Client: The target is the FeS cluster biogenesis domain-containing protein from Candidatus Lambdaproteobacteria.

Target sequence: MFVITQRAAEQFLAALQEMPEEGLALRIFARRAEKGMAYNMGFDKAQAGDLEYQISGINVVVDPETDHNVTDMMIDFGQLDGAEQFIFANPQDQDPETCGSTAGSSSCGSGCTCG

Starting binder: NRRRRVIRVYLRNLESGARMYDEMIRRAAGRGDEEEIRRIMRMFLYFVRLQIIVLIRILRRLQ

Here is the predicted structure of the unmutated complex.
Amino acid sequence: MFVITQRAAEQFLAALQEMPEEGLALRIFARRAEKGMAYNMGFDKAQAGDLEYQISGINVVVDPETDHNVTDMMIDFGQLDGAEQFIFANPQDQDPETCGSTAGSSSCGSGCTCG
Amino acid sequence: NRRRRVIRVYLRNLESGARMYDEMIRRAAGRGDEEEIRRIMRMFLYFVRLQIIVLIRILRRLQ
Repeated sequence: MFVITQRAAEQFLAALQEMPEEGLALRIFARRAEKGMAYNMGFDKAQAGDLEYQISGINVVVDPETDHNVTDMMIDFGQLDGAEQFIFANPQDQDPETCGSTAGSSSCGSGCTCG
Repeated sequence: NRRRRVIRVYLRNLESGARMYDEMIRRAAGRGDEEEIRRIMRMFLYFVRLQIIVLIRILRRLQ
């Protein structure tokens, strides 16, 4: 239920070929933090209780808490913060909300009376 | 320049990941779970290796 783009998958696959151990899966962690989500990734063997997926040719494992947090997420690889890197685009992460002020959001029109 | 910015970003990524793995290790140590500590350390080494592999590939393209 989440996506890894072709660009991201290529990076993971290339890295897996350089690992000293075979049979590794991509392990994703996503945990709520004070502002949004904190993500991490690593390589590990599946553990009892993991949810297992195969996405874009990558075996992926997540624990049940992370599984809830990554629904509809996308892992991409591209420019972010001045460098190419992995990007976690997750609808649950931030909430961008609304720029609207209270009752007048539609009267704002251009949307940014955020204040 | 771009090379310095990329390196700085990846150092930040490594530091952030190290904090997360350190927290996981501290919890496992509090439970006395030696096997889990070893597993977390192995995952951290793989995370670091991933970041370095990607960083080197980027720097080669920017040279």

Consultant: All structures and effects on binding here are computed predictions, not measurements.

Client: What do the binder mutations Met24Asn and Arg39Tyr do together?

Consultant: Met24, on the binder's first helix, rests against target Phe29. Arg39, on the second, forms a salt bridge with target Asp44 and lies by Gln47 and Arg27. The variant ranks lower than the start. Asn24 only grazes Phe29, and Tyr39 leans on Arg27. Binder Arg42 takes over the salt bridge, so lost hydrophobic contact may be the cost, but neither mutation is isolated.

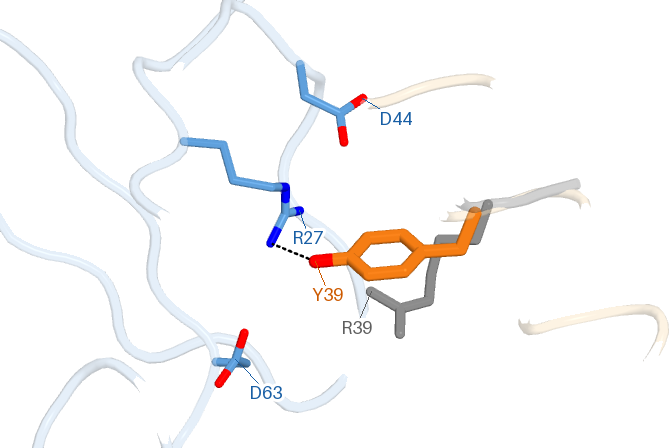
Arg39Tyr near target Arg27, Asp44 and Asp63, with the old binder laid onto the new pose (old side chain gray, new orange, target residues blue). These views use one predicted model apiece and draw its polar contacts as dashes; the description keeps to bonds found in a majority of the models.

Client: What about Arg61Lys?

Consultant: Binder Arg61, near the end of the second helix, pairs with target Glu84. The mutation is predicted to be harmless, with no gain. Lysine keeps the salt bridge, suggesting that either positive side chain serves.

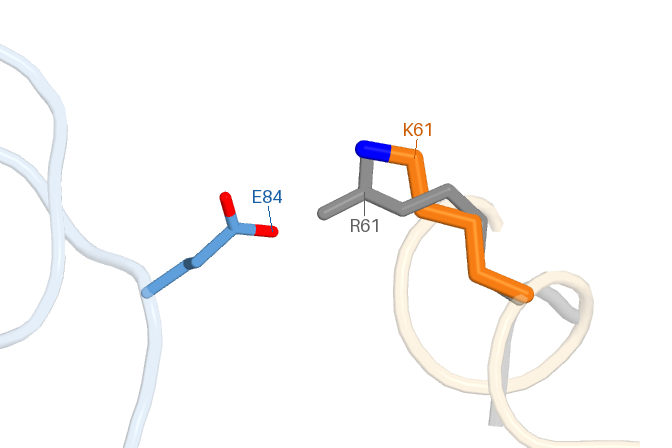
Arg61Lys beside target Glu84.

Client: And Tyr21Gln with Arg49Pro?

Consultant: Binder Tyr21 lies against target Asn40 and hydrogen-bonds to the backbone of Met41, while binder Arg49 touches target Met19. The modelled interaction gets weaker. The binder shifts, Gln21 finds no lasting partner, and Pro49 just brushes target Phe43. Losing the tyrosine could explain this, as could putting proline inside a helix.

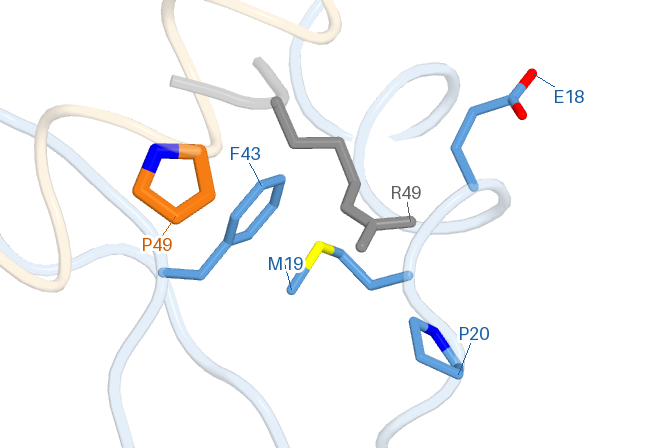
Arg49Pro with target Glu18, Met19, Pro20 and Phe43.

Client: How does Leu50Thr with Gln51Met fare?

Consultant: Binder Leu50 sits in a hydrophobic patch of target Phe12, Met41, Phe43 and Phe86, and its neighbour Gln51 hardly reaches Met41. The ranking is essentially unchanged. Thr50 touches target Ala15 and Phe43, while Met51 picks up Phe86, perhaps making up for the smaller threonine.

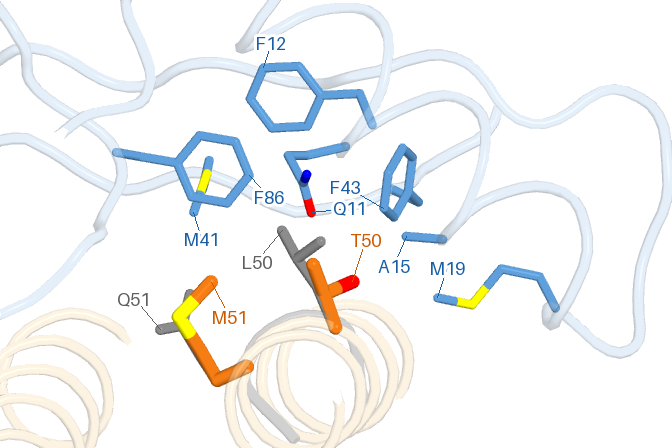
Leu50Thr and Gln51Met among target Phe12, Ala15, Met41, Phe43 and Phe86.

Client: What happens with Ile53Val?

Consultant: Binder Ile53, on the second helix, meets Ala15 and Glu18 on a target helix. This is a predicted gain, and the variant becomes the current lead. Valine keeps both contacts and adds target Ala14, while binder Val54 reaches target Phe86. The shorter side chain may let the helices settle closer.

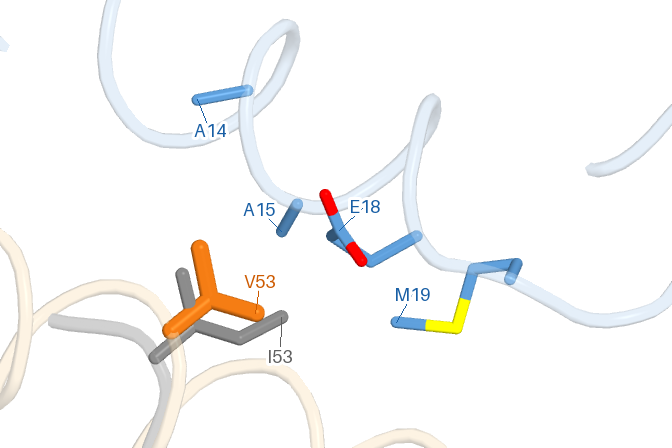
Ile53Val with target Ala14, Ala15, Glu18 and Met19.

Client: And Tyr46Met on that background?

Consultant: Binder Tyr46 nestles among target Met19, Pro20, Glu21, Leu24 and Phe43, hydrogen-bonding to Glu21. The predicted effect is negative. Methionine touches only target Gly42 and Phe43, and binder Tyr21 and Arg39 lose their backbone bond and salt bridge, respectively. The site seems to need both the ring and its polar tip.

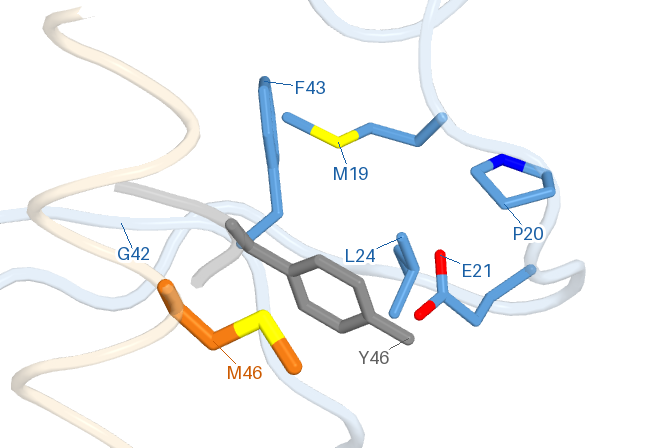
Tyr46Met with target Met19, Pro20, Glu21, Leu24, Gly42 and Phe43.

Client: What does Met20Gln do?

Consultant: Binder Met20, on the first helix, lies over Ala38 and Asn40 of a target strand. The modelled interaction gets stronger, so Met20Gln joins Ile53Val in the current lead. Glutamine hydrogen-bonds to target Asn40 and the backbone of Tyr39. Its amide probably suits the strand's polar groups better than methionine does.

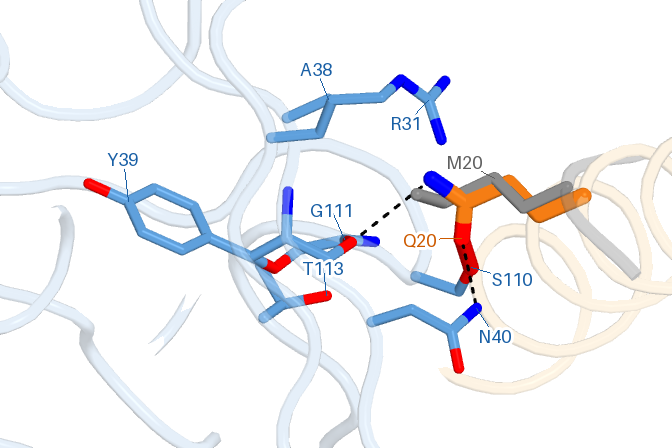
Met20Gln near target Arg31, Ala38, Tyr39 and Asn40.

Client: How does Arg61Lys behave in this lead?

Consultant: Binder Arg61 still pairs with target Glu84, and again the prediction hardly moves. Lysine makes the same salt bridge, which likely explains the tie. Arginine stays.

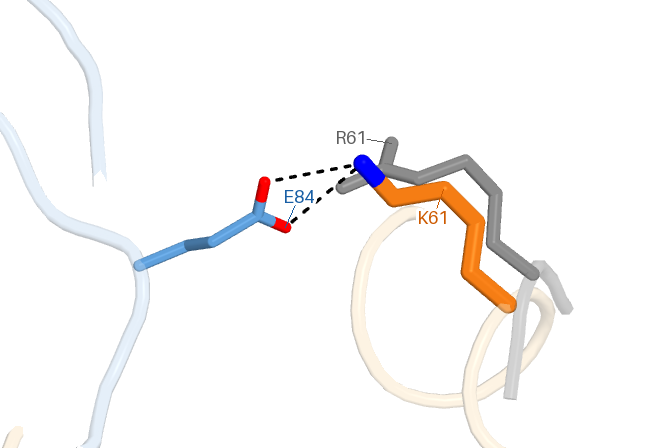
Arg61Lys next to target Glu84.

Client: What about Tyr21Gln alone?

Consultant: In the current lead, binder Tyr21 hydrogen-bonds to both target Asn40 and the Met41 backbone. The predicted loss is large. Gln21 holds no stable contact, the binder moves, and its Gln20 loses both hydrogen bonds. Tyrosine appears to anchor this helix on the strand, and glutamine may be too short for that.

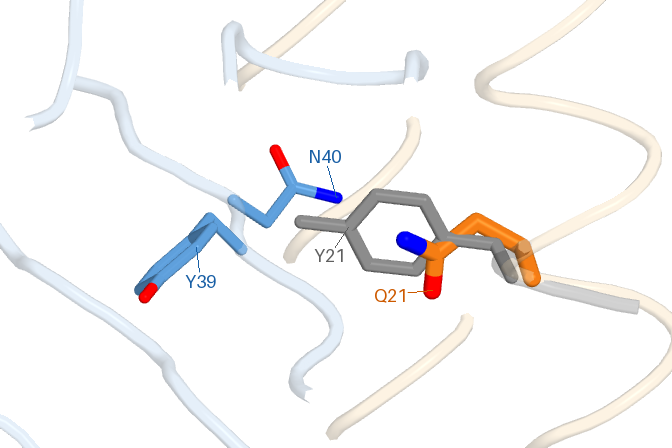
Tyr21Gln near target Tyr39 and Asn40, with the old binder laid onto the new pose.

Client: And Met43Phe?

Consultant: Binder Met43, on the second helix, fits against target Arg27, Phe29 and Asp44. This variant ranks far lower. The ring keeps Arg27 and Phe29 and adds target Asn40, Met41 and Gly42, but the binder is displaced, and its Gln20 and Tyr21 lose their bonds to the target backbone. A rigid ring probably cannot fit where flexible methionine does, so extra local contact comes at a cost elsewhere.

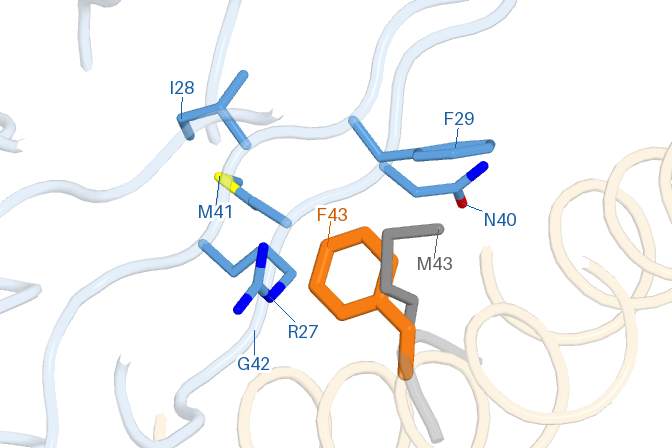
Met43Phe near target Arg27, Phe29, Asn40, Met41 and Gly42, with the old binder laid onto the new pose.

Client: What comes of Tyr21Arg?

Consultant: It replaces the binder tyrosine that holds target Asn40 and Met41. The modelled interaction gets much weaker. Arginine finds no steady partner, the pose changes, and binder Gln20 again loses its hydrogen bonds. Length and hydrogen-bonding ability seem insufficient without tyrosine's shape.

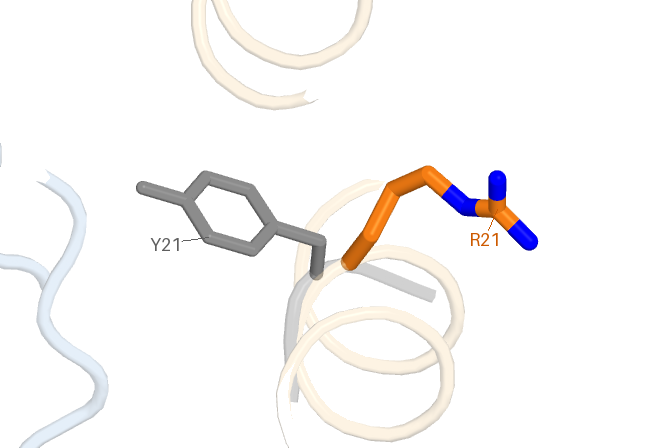
Tyr21Arg, with the old binder laid onto the new pose and no target residue close enough to draw.

Client: How about Arg49Met with Ile58Tyr?

Consultant: Binder Arg49 touches target Glu18 and Met19 and bonds to the Glu18 backbone, while binder Ile58 rests on target Glu84. The predicted effect is neutral, and neither is kept. Met49 lies against target Met19 and Pro20, and Tyr58 adds target Ala83 and a bond to the Glu84 backbone. Binder Gln20 loses its bond to target Asn40, so gains and losses may cancel.

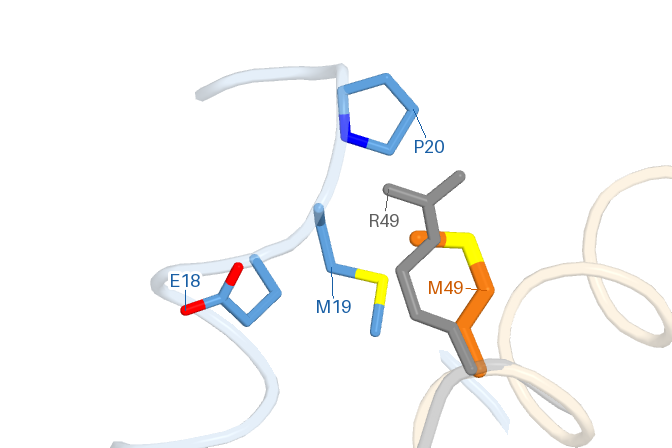
Arg49Met with target Glu18, Met19 and Pro20.

Client: And Arg27Lys in the binder?

Consultant: Binder Arg27, on the first helix, sits near the similarly charged target Arg31. The variant ranks about level with the current lead. Lysine is also positive and stays close to Arg31, so any repulsion presumably remains.

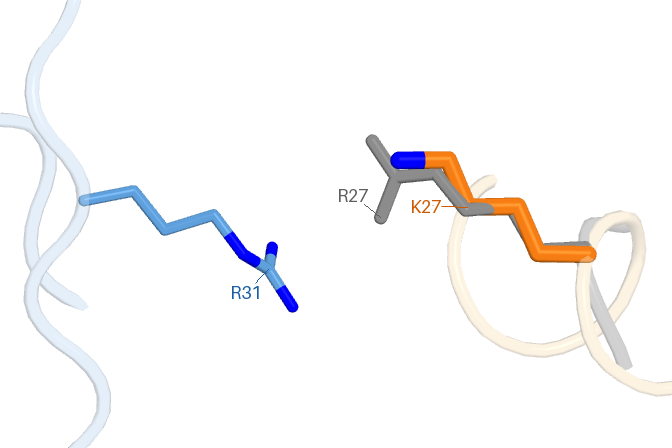
Binder Arg27Lys beside target Arg31.

Client: What do Arg49Lys and Leu50Lys do together?

Consultant: Binder Arg49 contacts target Glu18 and Met19, and binder Leu50 fills the patch of target Phe12, Ala15, Met41, Phe43 and Phe86. The pair is predicted to be very harmful. The binder cannot be placed reliably, so there are no new contacts to interpret. Burying a charge at position 50 is the likelier cause, though neither mutation appears alone.

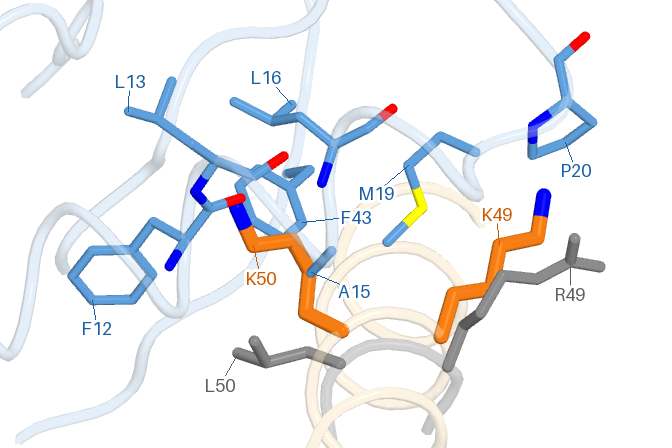
Arg49Lys and Leu50Lys near target Phe12, Ala15, Met19 and Phe43, with the variant laid onto the earlier design's pose.

Client: What about Tyr46Phe?

Consultant: This removes the hydroxyl through which binder Tyr46 bonds to target Glu21, beside Met19, Pro20, Leu24 and Phe43. The predicted effect is strongly negative. Phenylalanine retains only Phe43, and binder Arg49 and Val53 also lose some contact. Together with Tyr46Met, this suggests that the hydroxyl holds the ring against the target loop.

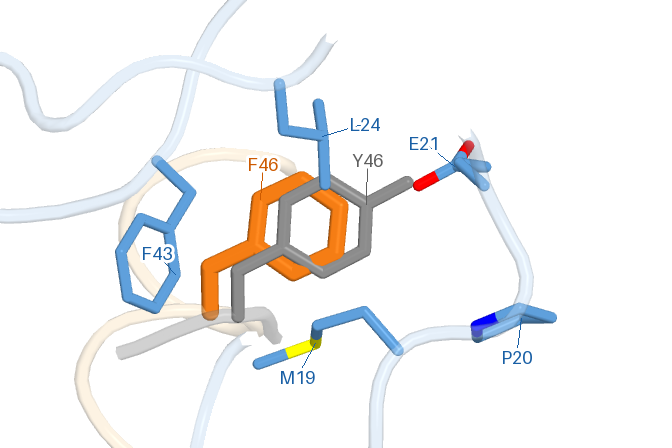
Tyr46Phe with target Met19, Pro20, Glu21, Leu24 and Phe43.

Client: And Phe44Met?

Consultant: Binder Phe44, on the second helix, has no consistent contact with the target. The variant ranks lower. Methionine has none either, so the contacts do not explain the result. The ring might support the binder's own fold.

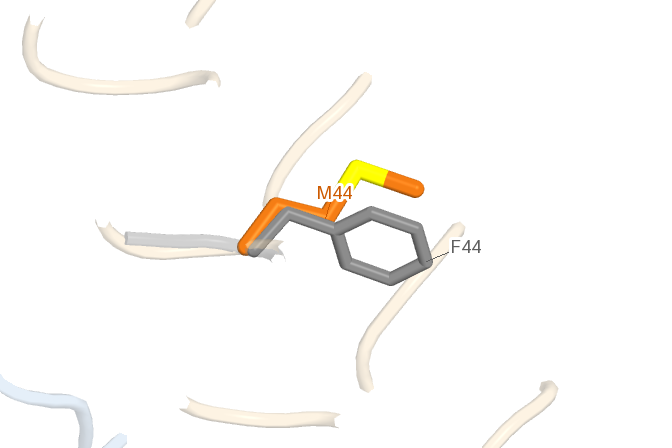
Phe44Met, with no target residue close enough to draw.

Client: What happens with Asn13Leu and Ile58Val?

Consultant: Binder Asn13, on the first helix, only skims target Gln85 and Ser107, and binder Ile58 lies on target Glu84. The pair is predicted to be helpful, and both enter the current lead. Leu13 still makes little contact with Gln85, while Val58 keeps Glu84 and adds target Phe77. A closer fit at 58 or leucine's greater preference for helices could contribute, but their shares cannot be separated.

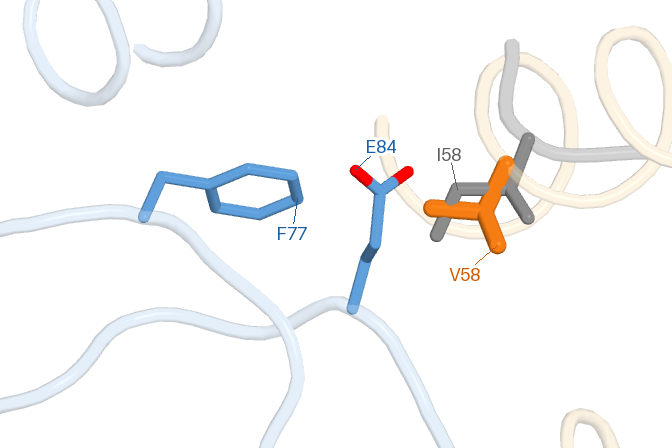
Ile58Val with target Phe77 and Glu84.

Client: Which design is best overall?

Consultant: That one, carrying Asn13Leu, Met20Gln, Ile53Val and Ile58Val. It ranks far higher than the start, and its interface is predicted with confidence.

Final binder: NRRRRVIRVYLRLLESGARQYDEMIRRAAGRGDEEEIRRIMRMFLYFVRLQIVVLIRVLRRLQ

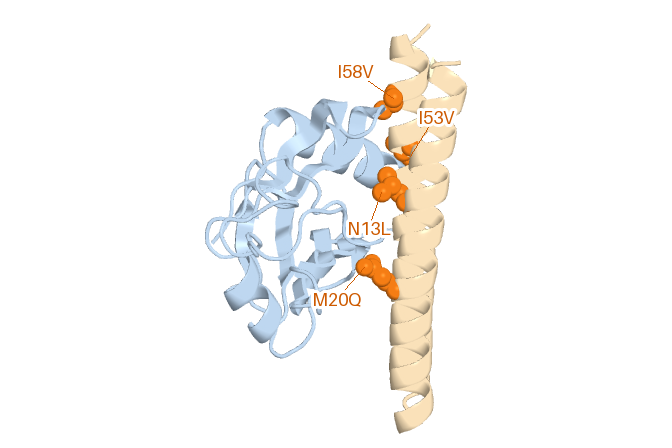
The whole final complex, with the target pale blue, the binder pale orange and side chains that differ from the start as orange spheres.

Client: So what does this target want from a binder?

Consultant: The predictions favor two binder tyrosines as anchors: Tyr21, bonded to the backbone of target Met41, and Tyr46, bonded to target Glu21. Every single replacement tried at either is a predicted loss. Glutamine at binder position 20 adds a hydrogen bond to the backbone of target Tyr39.

For hydrophobic contact, they favor binder Leu50 in the target's aromatic patch and flexible Met43, alongside Met24, on target Phe29. Compact valine suits binder position 53, and perhaps 58, where its gain comes paired with Leu13. At position 61, either arginine or lysine can face target Glu84.

They argue against a bulky ring at binder position 43 and against swapping its Phe44 for methionine. Less certainly, because the evidence comes from paired mutations, they also discourage a charge at 50, proline at 49, and giving up Met24 and Arg39 together.